Biochemist: The target is an ArsR family transcriptional regulator from Alphaproteobacteria.

Target sequence: MIVDDDLQQPGLATTFASLGDPRRLALIARLQQEDSLSVSSLCEGMNVSRQAVSKHLKTLTEAQLVSAVKSGRETRYSLELPRVNEANEFLVQIGTKWDRALERLKTHVE

Starting minibinder sequence: SRRERRKRLLLIYLKKEYKKKIKKMKSFLKNPNLSSLVDYMISEGSKKYSEFVDAIEKTKASDEFILSTIEEFPDFLSSYVKILVAAS

Here is the predicted structure of the unmutated complex.
């Protein structure tokens, strides 16, 4: 499928934009290893303000990479695997298409 | 030999196209939201470029076949650039 058509979907372009920040990638890595976390838990071990972590989480939520659920007085965030997998599959498909072309050159016999 | 001279010219062309796309991708490093993605794309592009140069040097395929394959490599990197444009 042509990359341009898929990138015109509203959520996917936003997804790639949100994945380009090292601190947002660190939050995703934490959420991948743990089922759900509050802002306070995500701030632990990070040298950033709670305000900055909340802003990053808002960005990830708008990109549909995380979801928020209110539980009592706290909000907990968890990873939205379908969207993460979609973005990763895009990158894999680009590389796979090229690998197939390269393999034709490597195995060519005339 | 004449074949090796033609291969050298094709490799010069490939390097020129590769460097042009890499420069374009690096221009997105100014956007902090894209830096990790750009780093990944440059790393993958560099690995695949090196593999391609090695394959061209070893192949017995005709110059026409090599050239057709060379044209697909900029398309691969252009797909990365399109992602970066869409994400910016």
């Amino acid at each position: 499928m042509i990359v341009d058509d898929d990138l015109q979907q509203p959520g996917l372009a936003t997804t790639f934009a949100s994945l380009g920040d090292p601190r947002r990638l660190a939050l995703i890595a934490r959420l991948q290893q743990e089922d759900s976390l509050s802002v306070s838990s995500l701030c632990e071990g990070m040298n950033v303000s709670r305000q900055a972590v909340s802003k990053h989480l808002k960005t990830l939520t708008e990109a549909q990479l995380v979801s928020a659920v209110k539980s009592g007085r706290e909000t907990r965030y968890s990873l939205e695997l379908p969207r993460v997998n979609e973005a990763n599959e895009f990158l894999v498909q680009i590389g796979t298409k090229w690998d197939r072309a390269l393999e034709r050159l490597k195995t060519h016999v005339e | 030999s004449r074949r090796e001279r033609r291969k050298r010219l094709l490799l010069i062309y490939l390097k020129k196209e590769y460097k042009k796309k890499i420069k374009k991708m690096k221009s997105f490093l100014k956007n902090p939201n894209l830096s990790s993605l750009v780093d990944y794309m440059i790393s993958e592009g560099s690995k695949k470029y090196s593999e391609f140069v090695d394959a061209i040097e070893k192949t017995k395929a005709s110059d026409e076949f090599i050239l057709s394959t060379i044209e697909e490599f900029p398309d691969f990197l252009s797909s990365y650039v399109k992602i970066l444009v869409a994400a910016s």

Structural biologist: Every structure and outcome we discuss is computed rather than measured.

Biochemist: The first mutant combines P32E and S36A. The binder's loop residue Pro32 has no stable target contact, and Ser36 in helix 2 grazes target Gly20 and Asp21. Is this bad news for binding?

Structural biologist: No, it's predicted to be very good news, and both mutations carry forward. Ala36 makes a backbone hydrogen bond with target Gly20 and rests against Pro22, while Glu32 only brushes target Gly20 through Arg23. Binder Thr59 loses its hydrogen bond to target Leu105. Alanine may seat the helix better, but this pair can't separate the two effects.

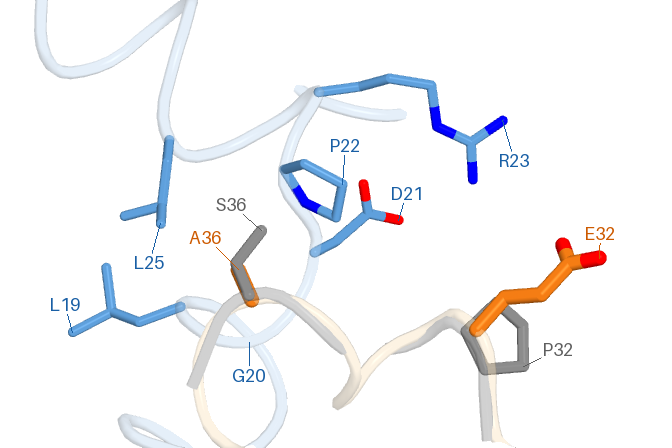
P32E and S36A near target Gly20 through Arg23, with old side chains gray, new ones orange and target residues blue. The close-ups each come from a single predicted structure, whose polar contacts are dashed; the text follows the consensus of the predictions, so the two can differ.

Biochemist: Binder Lys48, in helix 2, touches target Gly95 and Trp98 and forms a salt bridge with Asp99. Does K48N help or harm binding?

Structural biologist: It harms predicted binding severely compared with the best design so far. No reliable pose emerges. Short, neutral asparagine probably can't replace lysine's reach or charge.

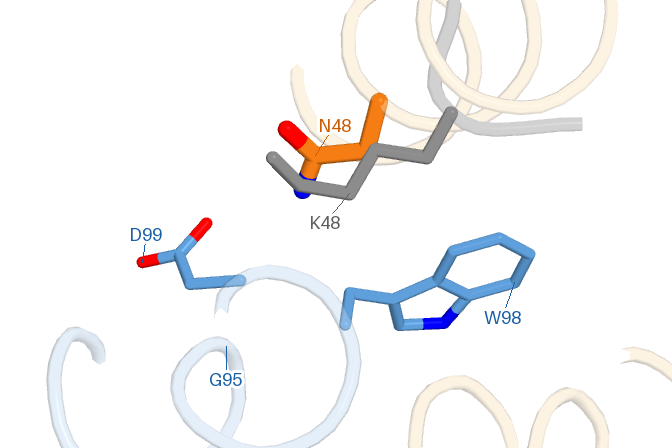
K48N beside target Gly95, Trp98 and Asp99.

Biochemist: Binder Ala36 meets target Gly20 and Pro22, and Phe76 in helix 3 lies against target Ile94 and Trp98. True or false: A36F with F76T would favor binding.

Structural biologist: False; the prediction is far worse. Thr76 keeps both partners, but Phe36 has no lasting contact, and binder Asn33 and Ser35 lose their backbone hydrogen bonds to target Asp21 and Gly20. Bulk at 36 may displace this segment, though either mutation could be responsible.

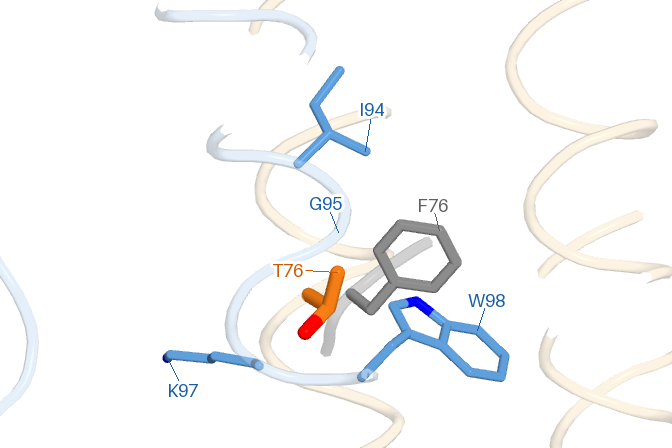
F76T beside target Ile94 and Trp98.

Biochemist: Binder Lys48 pairs with target Asp99, and Ala55, also in helix 2, touches target Lys106. Is K48L with A55F bad news?

Structural biologist: Yes, very bad news for predicted binding, and the pose is uncertain. Leucine can't form the salt bridge and phenylalanine may crowd the target, but I can't divide the blame.

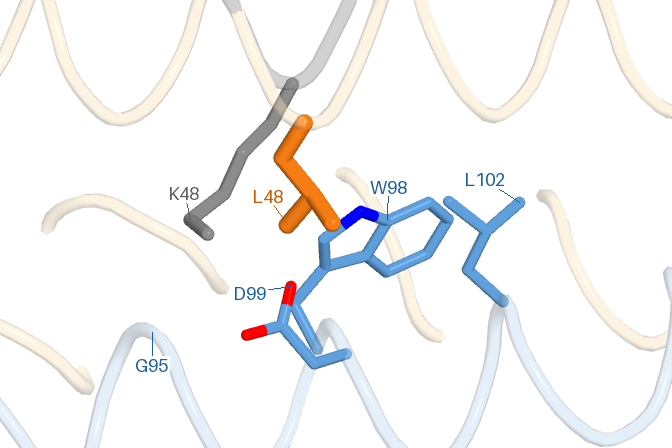
K48L, laid onto the earlier design's pose, near target Trp98 and Asp99.

Biochemist: The binder's loop residue Leu34 skims target Phe16, Ala17 and Gly20, while Tyr80 in helix 3 contacts target Ile94. Tell me plainly whether L34H with Y80L helps or harms.

Structural biologist: It harms modelled binding greatly. Without a trustworthy pose, contacts can't explain why.

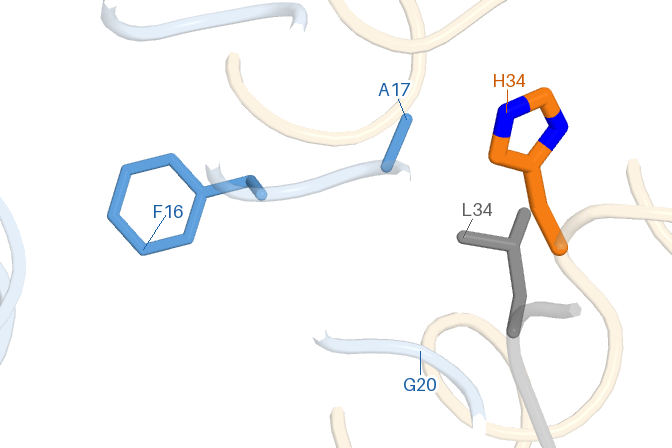
L34H near target Phe16, Ala17 and Gly20.

Biochemist: Binder Ala36 sits against target Gly20 and Pro22, and Glu51 in helix 2 lies near the target's similarly charged Asp99. True or false: A36M with E51V would favor binding.

Structural biologist: False; it's expected to disfavor binding. Val51 removes the like-charge pairing and reaches target Leu102, but Met36 finds no stable partner, and the backbone bonds from binder Asn33 and Ser35 vanish again. That suggests limited room at 36, without isolating it.

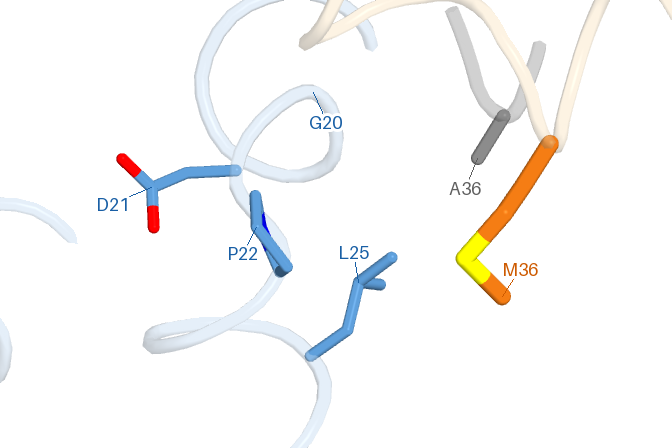
A36M near target Gly20, Pro22 and Leu25.

Biochemist: Binder Ala55 touches target Lys106, and Thr69 in helix 3 meets target Trp98 and Leu105. Is A55Q with T69W bad news?

Structural biologist: Yes, predicted binding is much worse, with no dependable placement. Both side chains grow, so either might overfill the interface.

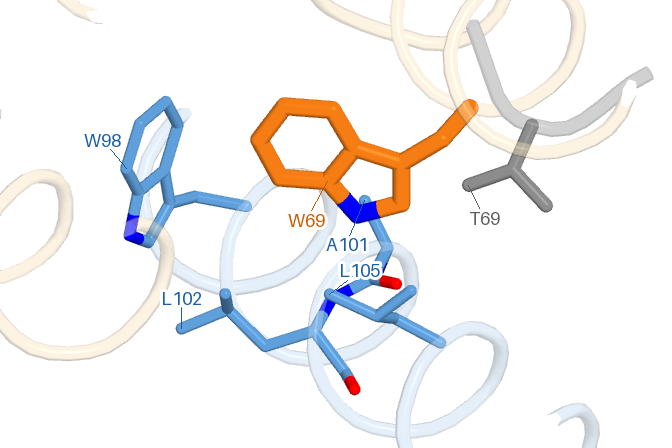
T69W near target Trp98, Ala101 and Leu105.

Biochemist: Binder Phe52, in helix 2, nestles against target Trp98, Leu102 and Leu105. Does F52W help or harm?

Structural biologist: It harms predicted binding. Trp52 keeps only target Trp98, although binder Glu51 and Ala55 pick up the two leucines. Binder Leu37 and Tyr40 also leave target Leu91, and binder Lys48 leaves target Gly95. The larger ring probably fits this hydrophobic patch less well.

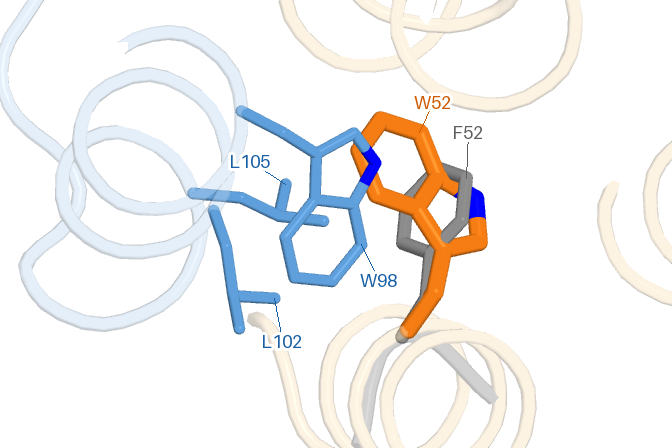
F52W beside target Trp98, Leu102 and Leu105.

Biochemist: The binder's loop residue Asn33 and its Ala36 make backbone hydrogen bonds with target Asp21 and Gly20, respectively. True or false: N33D with A36S would favor binding.

Structural biologist: False; computed binding falls sharply, leaving the pose unresolved. A new negative charge near target Asp21 could be repulsive, though serine may contribute too.

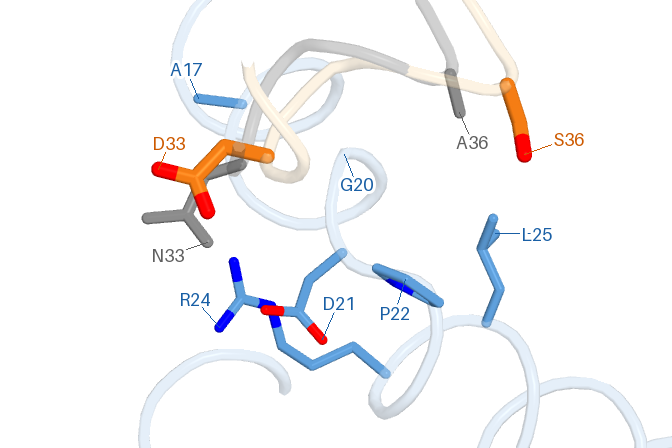
N33D and A36S near target Gly20, Asp21 and Pro22.

Biochemist: Is A36S alone bad news, replacing the alanine beside target Gly20 and Pro22 with the original serine?

Structural biologist: Yes, predicted binding worsens, though less than with the pair, implying that N33D adds damage. Ser36 keeps the backbone bond and touches target Pro22 and Leu25, so lost contacts don't explain it. Alanine's methyl may suit those nonpolar neighbors, and the helix, better than a polar side chain does.

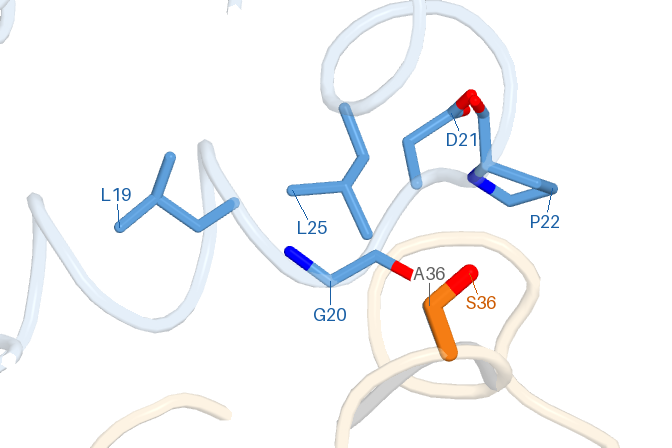
A36S beside target Gly20, Pro22 and Leu25.

Biochemist: Binder Phe76 leans on target Ile94 and Trp98. Tell me whether F76M helps or harms.

Structural biologist: It harms modelled binding. Met76 retains both partners. Elsewhere, the binder gains contacts with target Leu105 and loses some with Leu91 and Gly95. A flat aromatic ring plausibly fits against Trp98 better than a flexible chain.

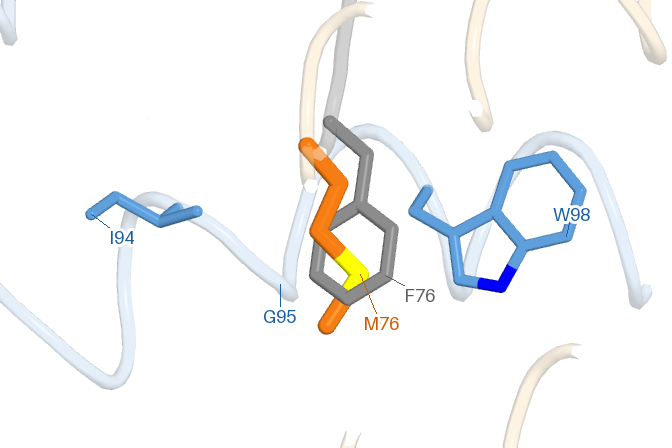
F76M beside target Ile94, Gly95 and Trp98.

Biochemist: Binder Phe52 spans target Trp98, Leu102 and Leu105, and the binder's loop residue Lys60 touches target Glu110. True or false: F52I with K60Y would favor binding.

Structural biologist: False; it's predicted to disfavor binding strongly, and no convincing complex appears. Losing the ring at 52 or the positive charge near Glu110 could each matter.

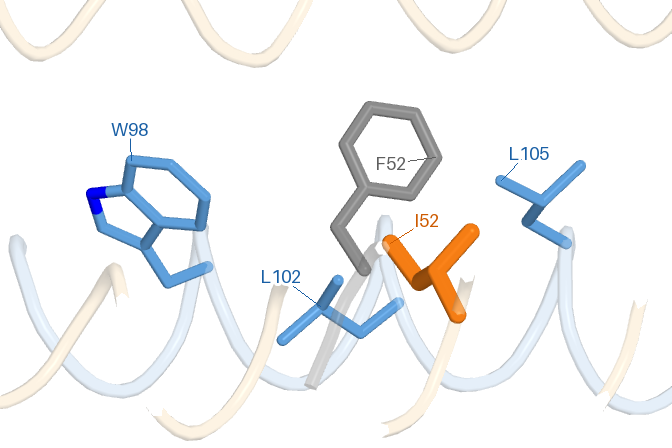
F52I near target Trp98, Leu102 and Leu105.

Biochemist: Binder Phe73, in helix 3, shares target Trp98 with binder Phe52. Is F52S with F73L bad news?

Structural biologist: Yes, expected binding declines. Leu73 still meets target Trp98, but Ser52 scarcely reaches Trp98 or Leu102. Among other shifts, binder Leu37 leaves target Phe16 and Leu91, while binder Asn33 gains a hydrogen bond to target Arg23. Reduced hydrophobic packing seems likely, with either mutation contributing.

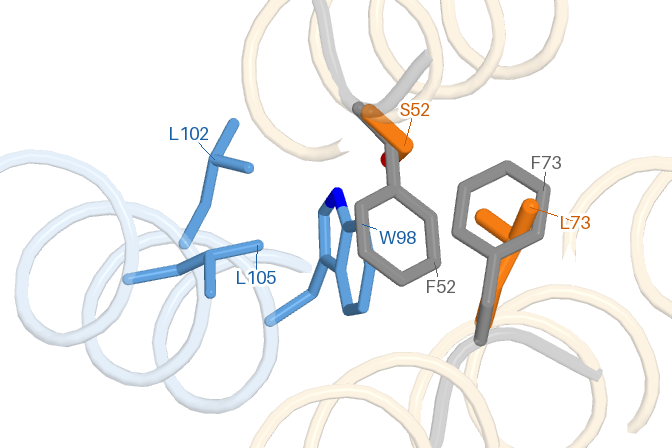
F52S and F73L near target Trp98, Leu102 and Leu105.

Biochemist: Ala61, in the binder's loop between helices 2 and 3, touches target His108. Does A61L help or harm?

Structural biologist: It harms predicted binding badly. The binder can't be placed reliably, so I can only infer that leucine is too bulky here.

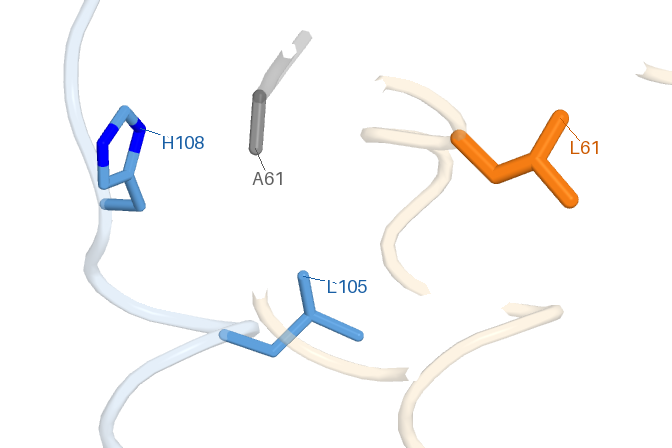
A61L, laid onto the earlier design's pose, near target Leu105 and His108.

Biochemist: Binder Met41, in helix 2, only just reaches target Leu91. True or false: M41F would favor binding.

Structural biologist: True; predicted binding improves, making this the best design so far. Phe41 settles against target Leu91, replacing binder Leu37 and Tyr40 there. Binder Leu37 gains target Gly20 and binder Lys82 gains target Val3, while binder Lys48 loses target Gly95. The rigid ring probably covers the leucine better than methionine does.

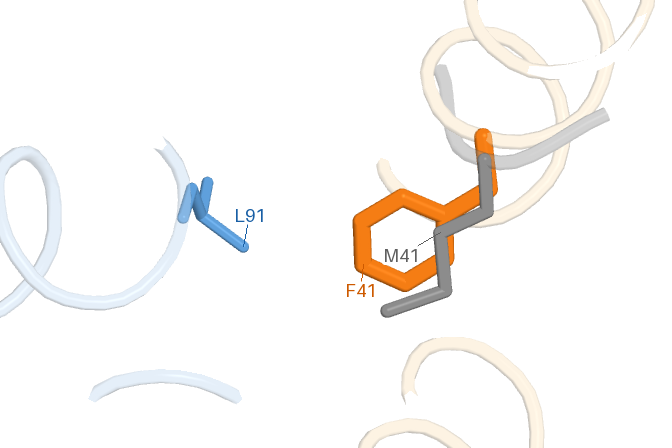
M41F beside target Leu91.

Biochemist: In that design, Lys82 in helix 3 contacts target Val3 and forms a salt bridge with Asp4. Is K82S bad news?

Structural biologist: No, neither good nor bad: predicted binding is about the same, and lysine stays. Ser82 hydrogen-bonds to target Asp4, which may compensate for the lost bridge.

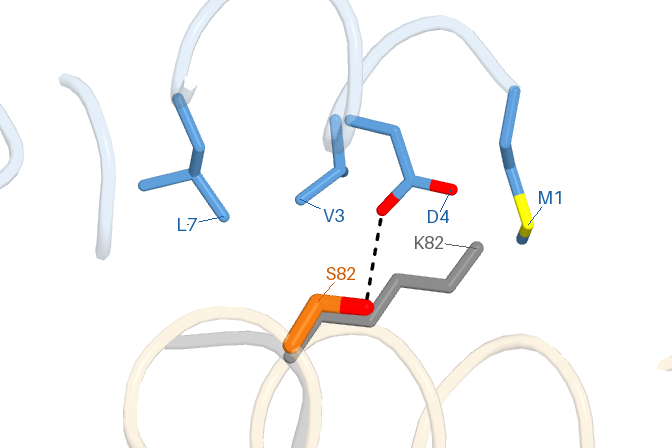
K82S near target Val3, Asp4 and Leu7.

Biochemist: Which design is best overall?

Structural biologist: The one carrying P32E, S36A and M41F. Its predicted binding is far better than the starting design's, and its interface is modelled with confidence.

Final sequence: SRRERRKRLLLIYLKKEYKKKIKKMKSFLKNENLSALVDYFISEGSKKYSEFVDAIEKTKASDEFILSTIEEFPDFLSSYVKILVAAS

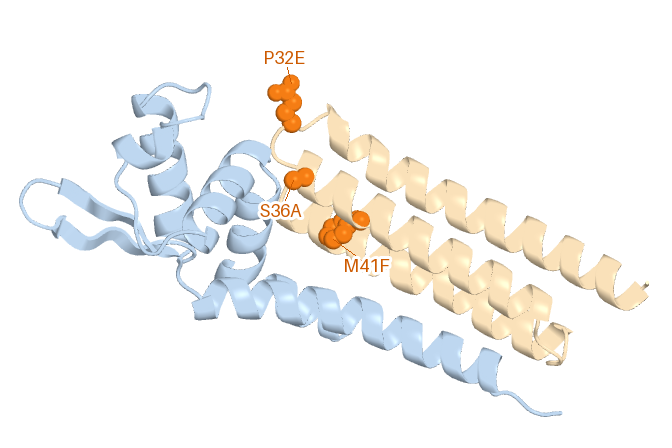
The final complex, with the target pale blue, the binder pale orange and the side chains changed by P32E, S36A and M41F as orange spheres.

Biochemist: What does this target want from a binder?

Structural biologist: The predictions favor hydrophobic coverage of the target's Leu91, Ile94, Trp98, Leu102 and Leu105, with phenylalanine preferred at binder positions 41, 52 and 76. Binder Phe65, Thr69 and Phe73 extend that surface, while binder Leu37, Ile83 and Ala87 cover target Phe16, though their individual importance is unknown.

They also favor binder Lys48 opposite target Asp99, and small alanines at binder positions 36 and 61, against target Pro22 and His108. Binder residues 33, 35 and 36 supply backbone hydrogen bonds to target Gly20 and Asp21, while position 82 accepts lysine or serine opposite target Asp4.

They disfavor tryptophan at 52, methionine at 76, serine at 36, leucine at 61 and losing Lys48. Less directly, paired mutations warn against bulk at 36, a smaller side chain at 52 and a negative charge at 33.